Target, bacteriocin immunity protein (Eubacteriales), possibly one domain of it: MNNSTWKSDPRLHAMDASKIALLASFADELASTPENERMRAFLNLNQKLQKESISFSADEKELLFDVLCESLSPPERQKAEMIRRLAGRLR
Starting template, a 92-residue minibinder: SEEEEKEAKMILIDILLIAFIIQELEEAEESEEEFSEEEIREIERFIKNSIYNFAPYAHPDVLKEVDEEVNKLFRKLFKKPLEEIDEEFEEE

This is the structural model for those sequences.
């Protein structure tokens, strides 16, 4: 997994370890997933989160994306801004 | 390569965006919150744009399958027809 630097970020250890393990496992699965199967991988993740009653708090979502986006260039970080807008406005 | 690592990370971010948005929608549904048509359009546009970012070269048949699954998910979550929303986002 070429993105694995975020998996070792010490800030994530303050989060529920099972959530980090789930995301790390999914990232590994995604790295071996053909382009035309990525949507099926997403649906499987969503089903797993629901089946295991796993949810992320707003603070956890923000921390996770801060970690994931930290090594990205400023234009690439604009996607994280969409997350914060949606997470704060969904009503 | 670093370029390949960056692309894979961007795809991961896009997929996580969608997963977290679905969680937010499910929490809002459990709280009996209602969404305006404008909010539904914004959320669907965001989801579809994120999907197209990680699957830009998918075969047309795969894109049709993905669009059908997204519409099915939205009907389940919002209990409303999505035809009006899809038409606005599918217009070129």
């Amino acid at each position: 997994m070429n993105n694995s630097t975020w998996k070792s970020d010490p800030r994530l250890h303050a989060m529920d370890a099972s959530k980090i393990a789930l995301l790390a496992s999914f990232a590994d699965e995604l790295a071996s997933t053909p382009e035309n199967e990525r949507m099926r991988a997403f649906l499987n993740l969503n089903q797993k989160l629901q089946k295991e009653s796993i949810s992320f708090s707003a603070d956890e979502k923000e921390l996770l994306f801060d970690v994931l986006c930290e090594s990205l260039s400023p234009p690439e970080r604009q996607k994280a801004e969409m997350i914060r807008r949606l997470a704060g406005r969904l009503r | 390569s670093e370029e390949e690592e960056k692309e894979a990370k961007m795809i991961l971010i896009d997929i996580l965006l969608i997963a977290f948005i679905i969680q937010e929608l499910e929490e809002a549904e459990e709280s009996e919150e209602e969404f305006s048509e404008e909010e539904i359009r914004e959320i669907e546009r965001f989801i579809k744009n994120s999907i197209y970012n990680f699957a830009p070269y998918a075969h047309p048949d795969v894109l049709k399958e993905v669009d059908e699954e997204v519409n099915k998910l939205f009907r389940k979550l919002f209990k409303k027809p999505l035809e009006e929303i899809d038409e606005e986002f599918e217009e070129e």
Every structure and binding effect on this page was calculated, and none was measured.

## Design 1: I22F, E26R, Y57N

If we introduce I22F, E26R and Y57N, what we will see is tighter predicted binding. All three mutations were carried into the template. Binder residues 22 and 26 sit on helix 1, and 57 is in a loop. I22 already packed on target F42 and N46, and F22 kept both contacts with a larger aromatic ring. E26 had hardly met target Q50, whereas R26 packed on it and hydrogen-bonded to target N46. N57 stayed at the margin, near target E35 and N36. The new contacts at R26 may have helped, but the three mutations were never separated.

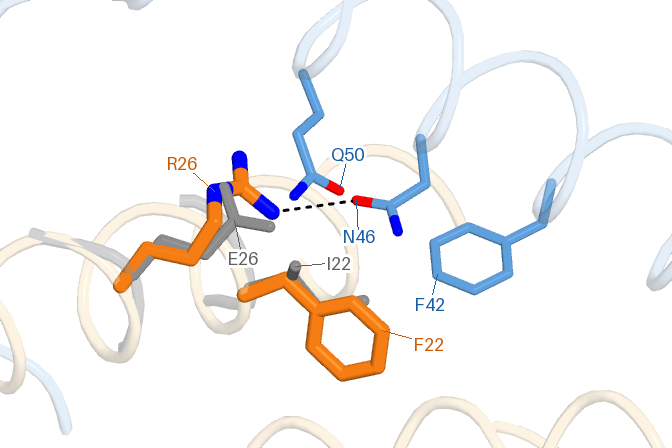
Close-up of I22F and E26R with target residues F42, N46 and Q50; the old side chains are gray, the new ones orange and the target's residues blue. Dashes in these pictures mark polar contacts in a single prediction; the text follows the consensus of the predictions, so the two can differ.

## Design 2: L12D, A19D, F54A

Our model suggests that L12D, A19D and F54A together severely hinder recognition of the target. The template stayed as it was. On helix 1, L12 had packed on target W6, F26 and L30, while A19 sat close to target F42 and L49. On helix 2, F54 had packed on target R38 and M39, and its backbone hydrogen-bonded to R38. The mutated complex could not be placed with confidence, so it gave no new contacts to read. A likely reason is that L12D put a negative charge among greasy side chains, though the other two mutations may share the blame.

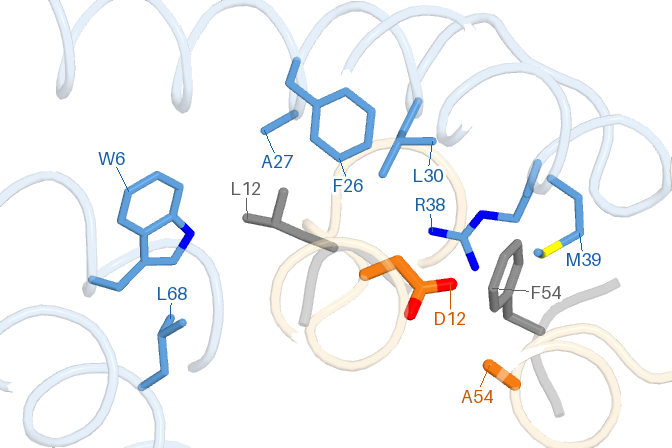
Close-up of L12D and F54A with target residues W6, F26, A27, L30, R38, M39 and L68.

## Design 3: D14L

Status of D14L: predicted affinity diminished versus the running best. The mutation was not kept. D14, on binder helix 1, had formed a salt bridge with target K79. Leucine carries no charge and cannot make that pairing, which probably explains the drop. The model did not settle on a reliable pose for the mutant, so where L14 would have gone is unknown. Since this was a single mutation, the loss belongs to position 14 alone.

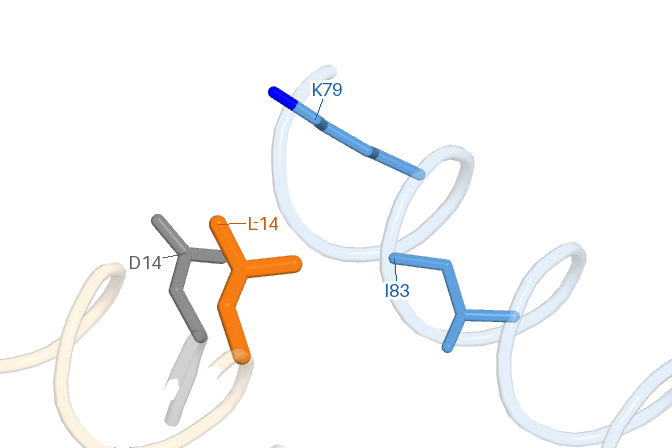
Close-up of D14L with target residues K79 and I83.

## Design 4: L12F

Here's my read on L12F: probably no real difference in predicted affinity. The template kept L12. This helix 1 residue packed on target W6, F26 and L30. F12 held all three and also reached target L23, A27 and L68. Elsewhere, binder E5 lost its packing on target S4, E7 its salt bridge with target R38, and K9 its hydrogen bond to target N3. The wider greasy contact may have been offset by those losses. Phenylalanine, unlike aspartate, at least suits the oily surroundings.

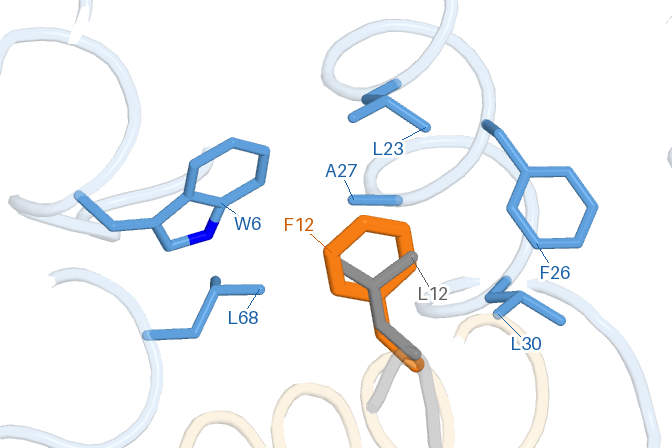
Close-up of L12F with target residues W6, L23, F26, A27, L30 and L68.

## Design 5: K9M, I11R, E42M

If we introduce K9M, I11R and E42M, what we will see is much looser predicted binding. None of the three was carried forward. On helix 1, K9 had packed on target N3, W6 and L68 and hydrogen-bonded to N3, S71 and the backbone of L68. I11 had packed on target L30 and R38. On helix 2, E42 had paired with target R89. No trustworthy pose came back for the mutant. One plausible problem is I11R, which placed a positive charge where the binder had met target R38, also positive. The trio does not prove it.

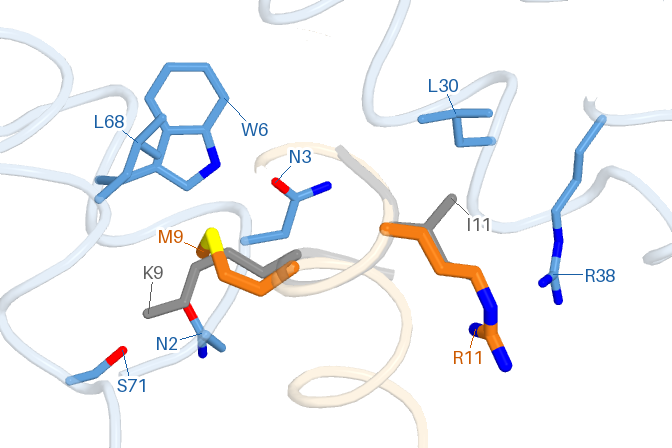
Close-up of K9M and I11R with target residues N2, N3, W6, L30, R38, L68 and S71.

## Design 6: K9V, I11Q, V62D

Our model suggests that K9V, I11Q and V62D, taken together, do not affect recognition of the target. The template was unchanged. V9 kept only the packing on target L68, and Q11 kept R38 but let go of L30. On helix 3, D62 still packed on target M39 and R40, and added a salt bridge with R40. That new charge pairing may have made up for thinner contacts on helix 1. Position 11 evidently accepted an uncharged polar side chain in this setting, which keeps suspicion on the charge of I11R in the previous design.

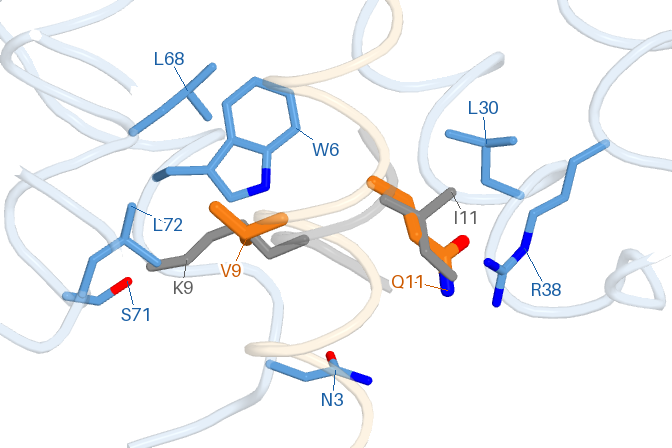
Close-up of K9V and I11Q with target residues N3, W6, L30, R38, L68, S71 and L72.

## Design 7: E7R, E69Q

Status of E7R and E69Q: predicted affinity retained from the running best. Neither mutation entered the template. E7, on helix 1, had a salt bridge with target R38, and R7 found no lasting partner. E69, on helix 3, had only grazed target L43 and N46, and Q69 did not hold on to them. Binder H59 also let go of target N36. Target R89 swapped its salt bridge from binder E42 to binder E39. The steady result suggests that these outer contacts counted for little.

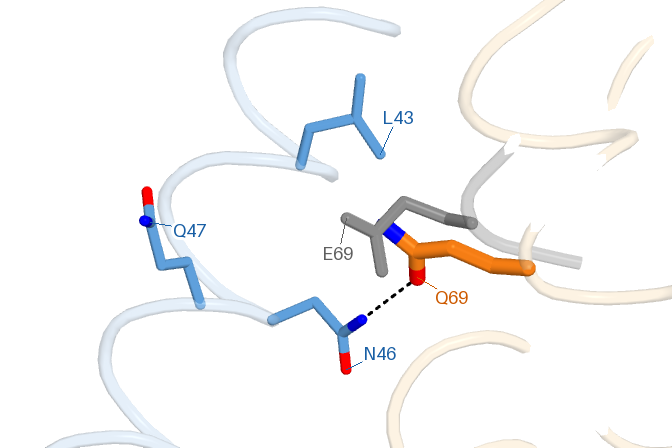
Close-up of E69Q with target residues L43, N46 and Q47.

## Design 8: Q23F

Here's my read on Q23F: probably a large loss in predicted affinity. The template kept Q23. This helix 1 residue had packed on target S55, and its side chain had hydrogen-bonded to the backbone of target F56. A phenylalanine side chain cannot form that kind of hydrogen bond, which is the likeliest reason for the fall. The mutant complex had no dependable pose. With only one mutation made, the effect can be assigned to position 23.

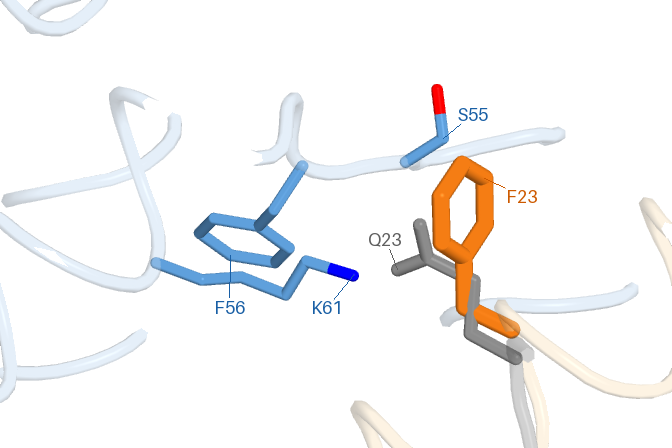
Close-up of Q23F with target residues S55, F56 and K61.

## Design 9: R26N, H59T, E65W

If we introduce R26N, H59T and E65W, what we will see is steady predicted binding. The template was left alone. N26 lost the contacts R26 had made with target N46 and Q50, and T59, in a loop, lost those of H59 with target N36. On helix 3, W65 gave up the salt bridge between E65 and target R40, but packed on target F42 as well as L43. Binder F22 moved off target F42 and N46, while F20, I21 and E24 gained packing on target I83, M82 and L86. Gains and losses may simply have balanced.

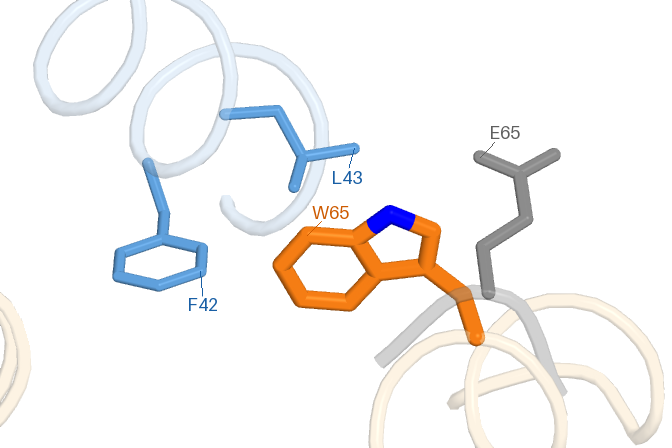
Close-up of E65W with target residues F42 and L43, with the old binder laid onto the new pose.

## Design 10: A58Q

Our model suggests that A58Q does not affect recognition of the target. The mutation was not carried forward. A58 sits in a loop and had only skimmed target N36 and M39. Q58 packed on both, and its side chain hydrogen-bonded to the backbone of target E35. In exchange, binder L25 lost target L90, E42 lost its salt bridge with target R89, and F46 lost target L86. The longer polar side chain found partners, but the contacts lost elsewhere may have cancelled the benefit.

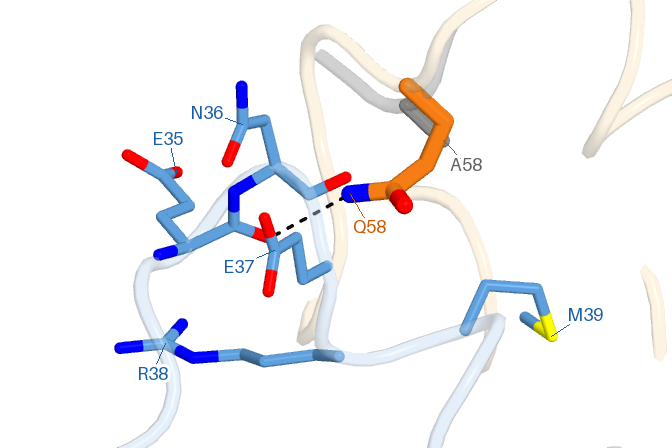
Close-up of A58Q with target residues E35, N36, E37, R38 and M39.

## Design 11: M10I, I11Y

Status of M10I and I11Y: predicted affinity diminished versus the running best. Both were dropped. On helix 1, M10 had packed on target L72 and E76, and I10 kept only E76. Y11 held the same two target residues as I11, L30 and R38. Nearby, binder K6 lost its salt bridge with target E76, and K9 its hydrogen bond to target N3. The contacts do not show which mutation did the harm, though they do show that keeping the same neighbors at position 11 was not enough to hold the result.

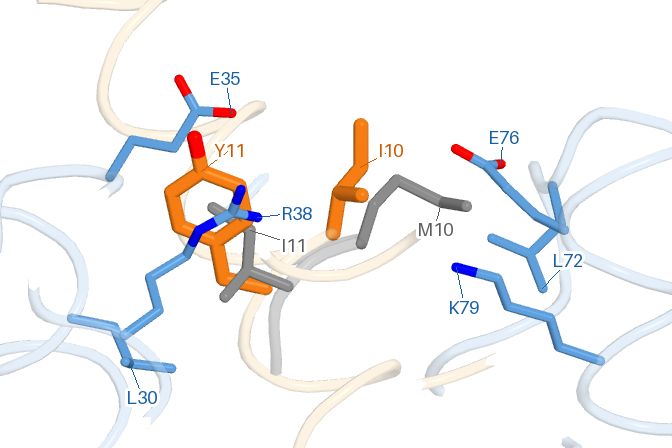
Close-up of M10I and I11Y with target residues L30, E35, R38, L72, E76 and K79.

## Design 12: F22V, P56K, H59N

Here's my read on F22V, P56K and H59N: probably a loss in predicted affinity. The template retained F22, P56 and H59. V22 lost target F42 and only brushed N46, as might be expected of a smaller side chain. In the loop, K56 no longer packed on target E35, and N59 barely met target N36. Binder L25, E42 and F46 lost contacts too, but the same three losses had accompanied A58Q at no predicted cost. The shrinkage at position 22 is a reasonable suspect, not an isolated cause.

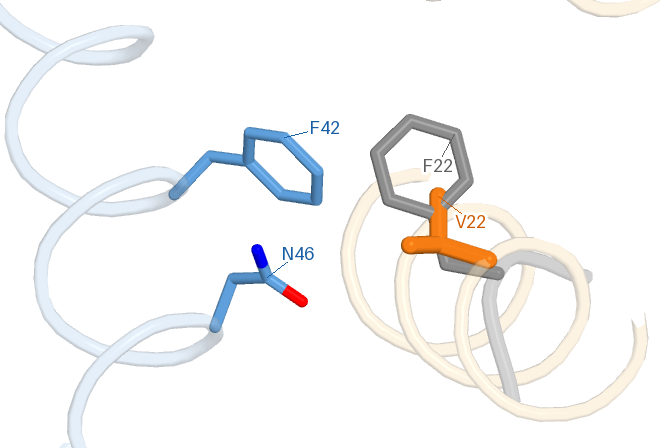
Close-up of F22V with target residues F42 and N46.

## Design 13: K9R, V62A

If we introduce K9R and V62A, what we will see is tighter predicted binding. Both mutations joined the template. R9 kept the positive charge of K9 and its packing on target W6 and L68, but lost the contacts with N3 and the hydrogen bonds. On helix 3, A62 still packed on target M39 but no longer on R40. Binder L12 gained target L68, and I13 gained C69. Binder K6 and E7 lost their salt bridges with target E76 and R38. The contact changes do not clearly account for the gain, nor do they divide it between the two mutations.

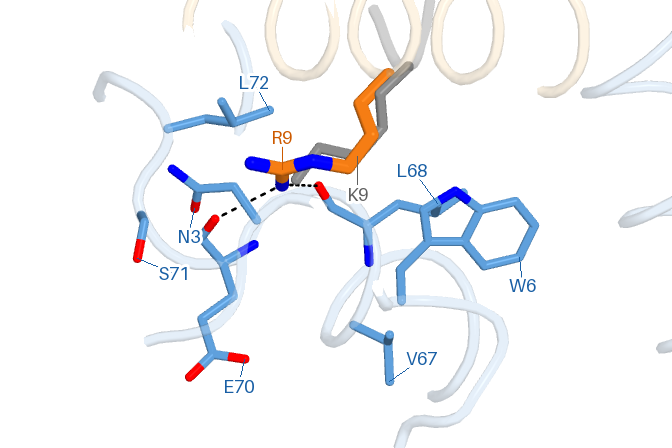
Close-up of K9R with target residues N3, W6, V67, L68, E70, S71 and L72.

## Design 14: I18L

Our model suggests that I18L enhances recognition of the target. L18 was carried forward. This helix 1 residue packed on target F42 before and after the mutation, with no other contact change. Isoleucine and leucine are equally greasy and about the same size, so a subtle difference in fit against the aromatic ring is possible. The contacts themselves do not explain the gain, but as a single mutation it does belong to position 18.

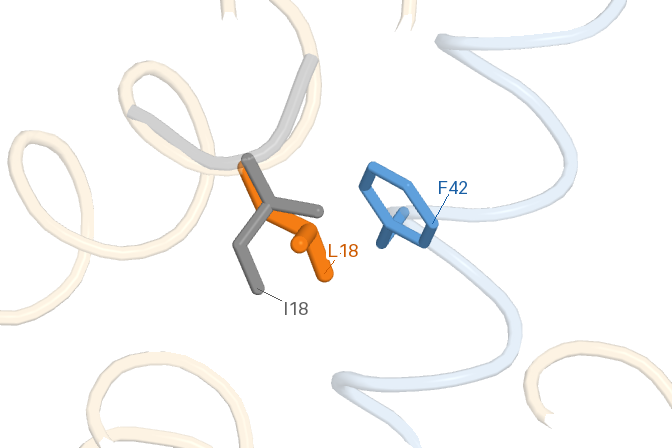
Close-up of I18L with target residue F42.

## Design 15: I15V, F46Y

Status of I15V and F46Y: predicted affinity improved over the running best. Both entered the template. On helix 1, V15 is slightly smaller than I15 but still packed on target F26, L30 and F42. On helix 2, Y46 kept target M82 and lost K79. Binder E24 gained packing on target L86. The contacts give no clear reason for the improvement, and the two mutations were not tested apart.

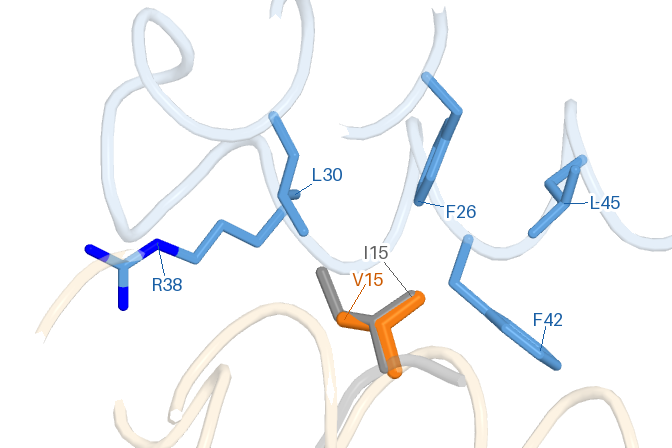
Close-up of I15V with target residues F26, L30, R38, F42 and L45.

## Design 16: Q23E, I43L

Here's my read on Q23E and I43L: probably a loss in predicted affinity. Neither was kept. E23 retained the contacts of Q23 with target S55 and the F56 backbone, and added a salt bridge with target K61. On helix 2, L43 packed on target L90 as well as L86. Against that, binder K6 lost target L72, R9 lost its hydrogen bond to the backbone of target L68, and I13 lost target C69. Those losses may have outweighed the local gains, but the pair leaves the cause open.

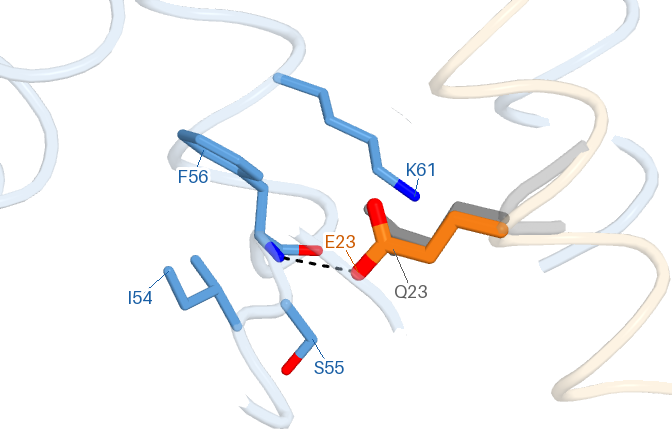
Close-up of Q23E with target residues I54, S55, F56 and K61.

## Final design

The best design overall was the one that added I15V and F46Y. It also carried I22F, E26R, Y57N, K9R, V62A and I18L, and its predicted affinity was far better than that of the starting template.

Final sequence: SEEEEKEARMILIDVLLLAFIFQELREAEESEEEFSEEEIREIERYIKNSIYNFAPNAHPDALKEVDEEVNKLFRKLFKKPLEEIDEEFEEE

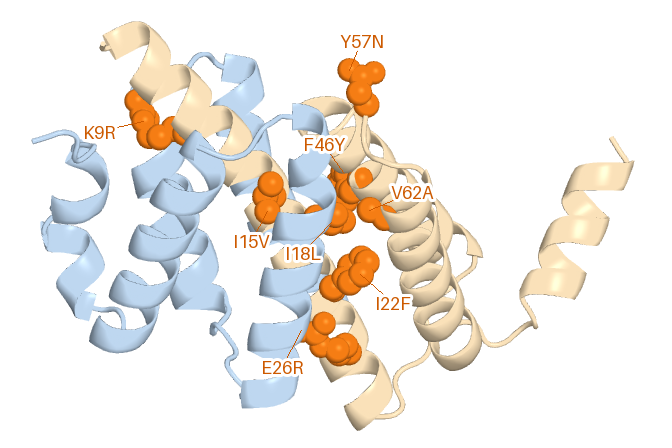
The whole final complex, with the target in pale blue, the binder in pale orange and the side chains that differ from the start as orange spheres.

## What this target wants from a binder

The predictions favor a binder whose helix 1 carries most of the interface. Its greasy face should meet target W6, F26, L30, F42 and L68. Position 12 needs a large hydrophobic side chain, where leucine and phenylalanine did about equally well. Leucine was preferred at 18. Valine at 15 and phenylalanine at 22 both arrived in improved designs, though always with other mutations.

Polar positions on the same helix need more specific choices. An acid at 14 can pair with target K79, and leucine there was worse. Glutamine at 23 suits the backbone of target F56, and phenylalanine there was far worse. Arginine at 9 came with a gain, yet valine was tolerated in another combination, so a positive charge looks helpful rather than essential.

At 11, isoleucine is the safest choice on this evidence. Glutamine was tolerated in company, while arginine and tyrosine appeared only in weaker combinations. Avoid charge in the greasy center, and be wary of positive charge facing target R38, although E7R shows this is not always costly.

The edges were more forgiving. Changes at 7, 58, 65 and 69 made little predicted difference, and the salt bridge to target R89 could come and go without a clear penalty. Extra contacts at the rim are no guarantee of a better design.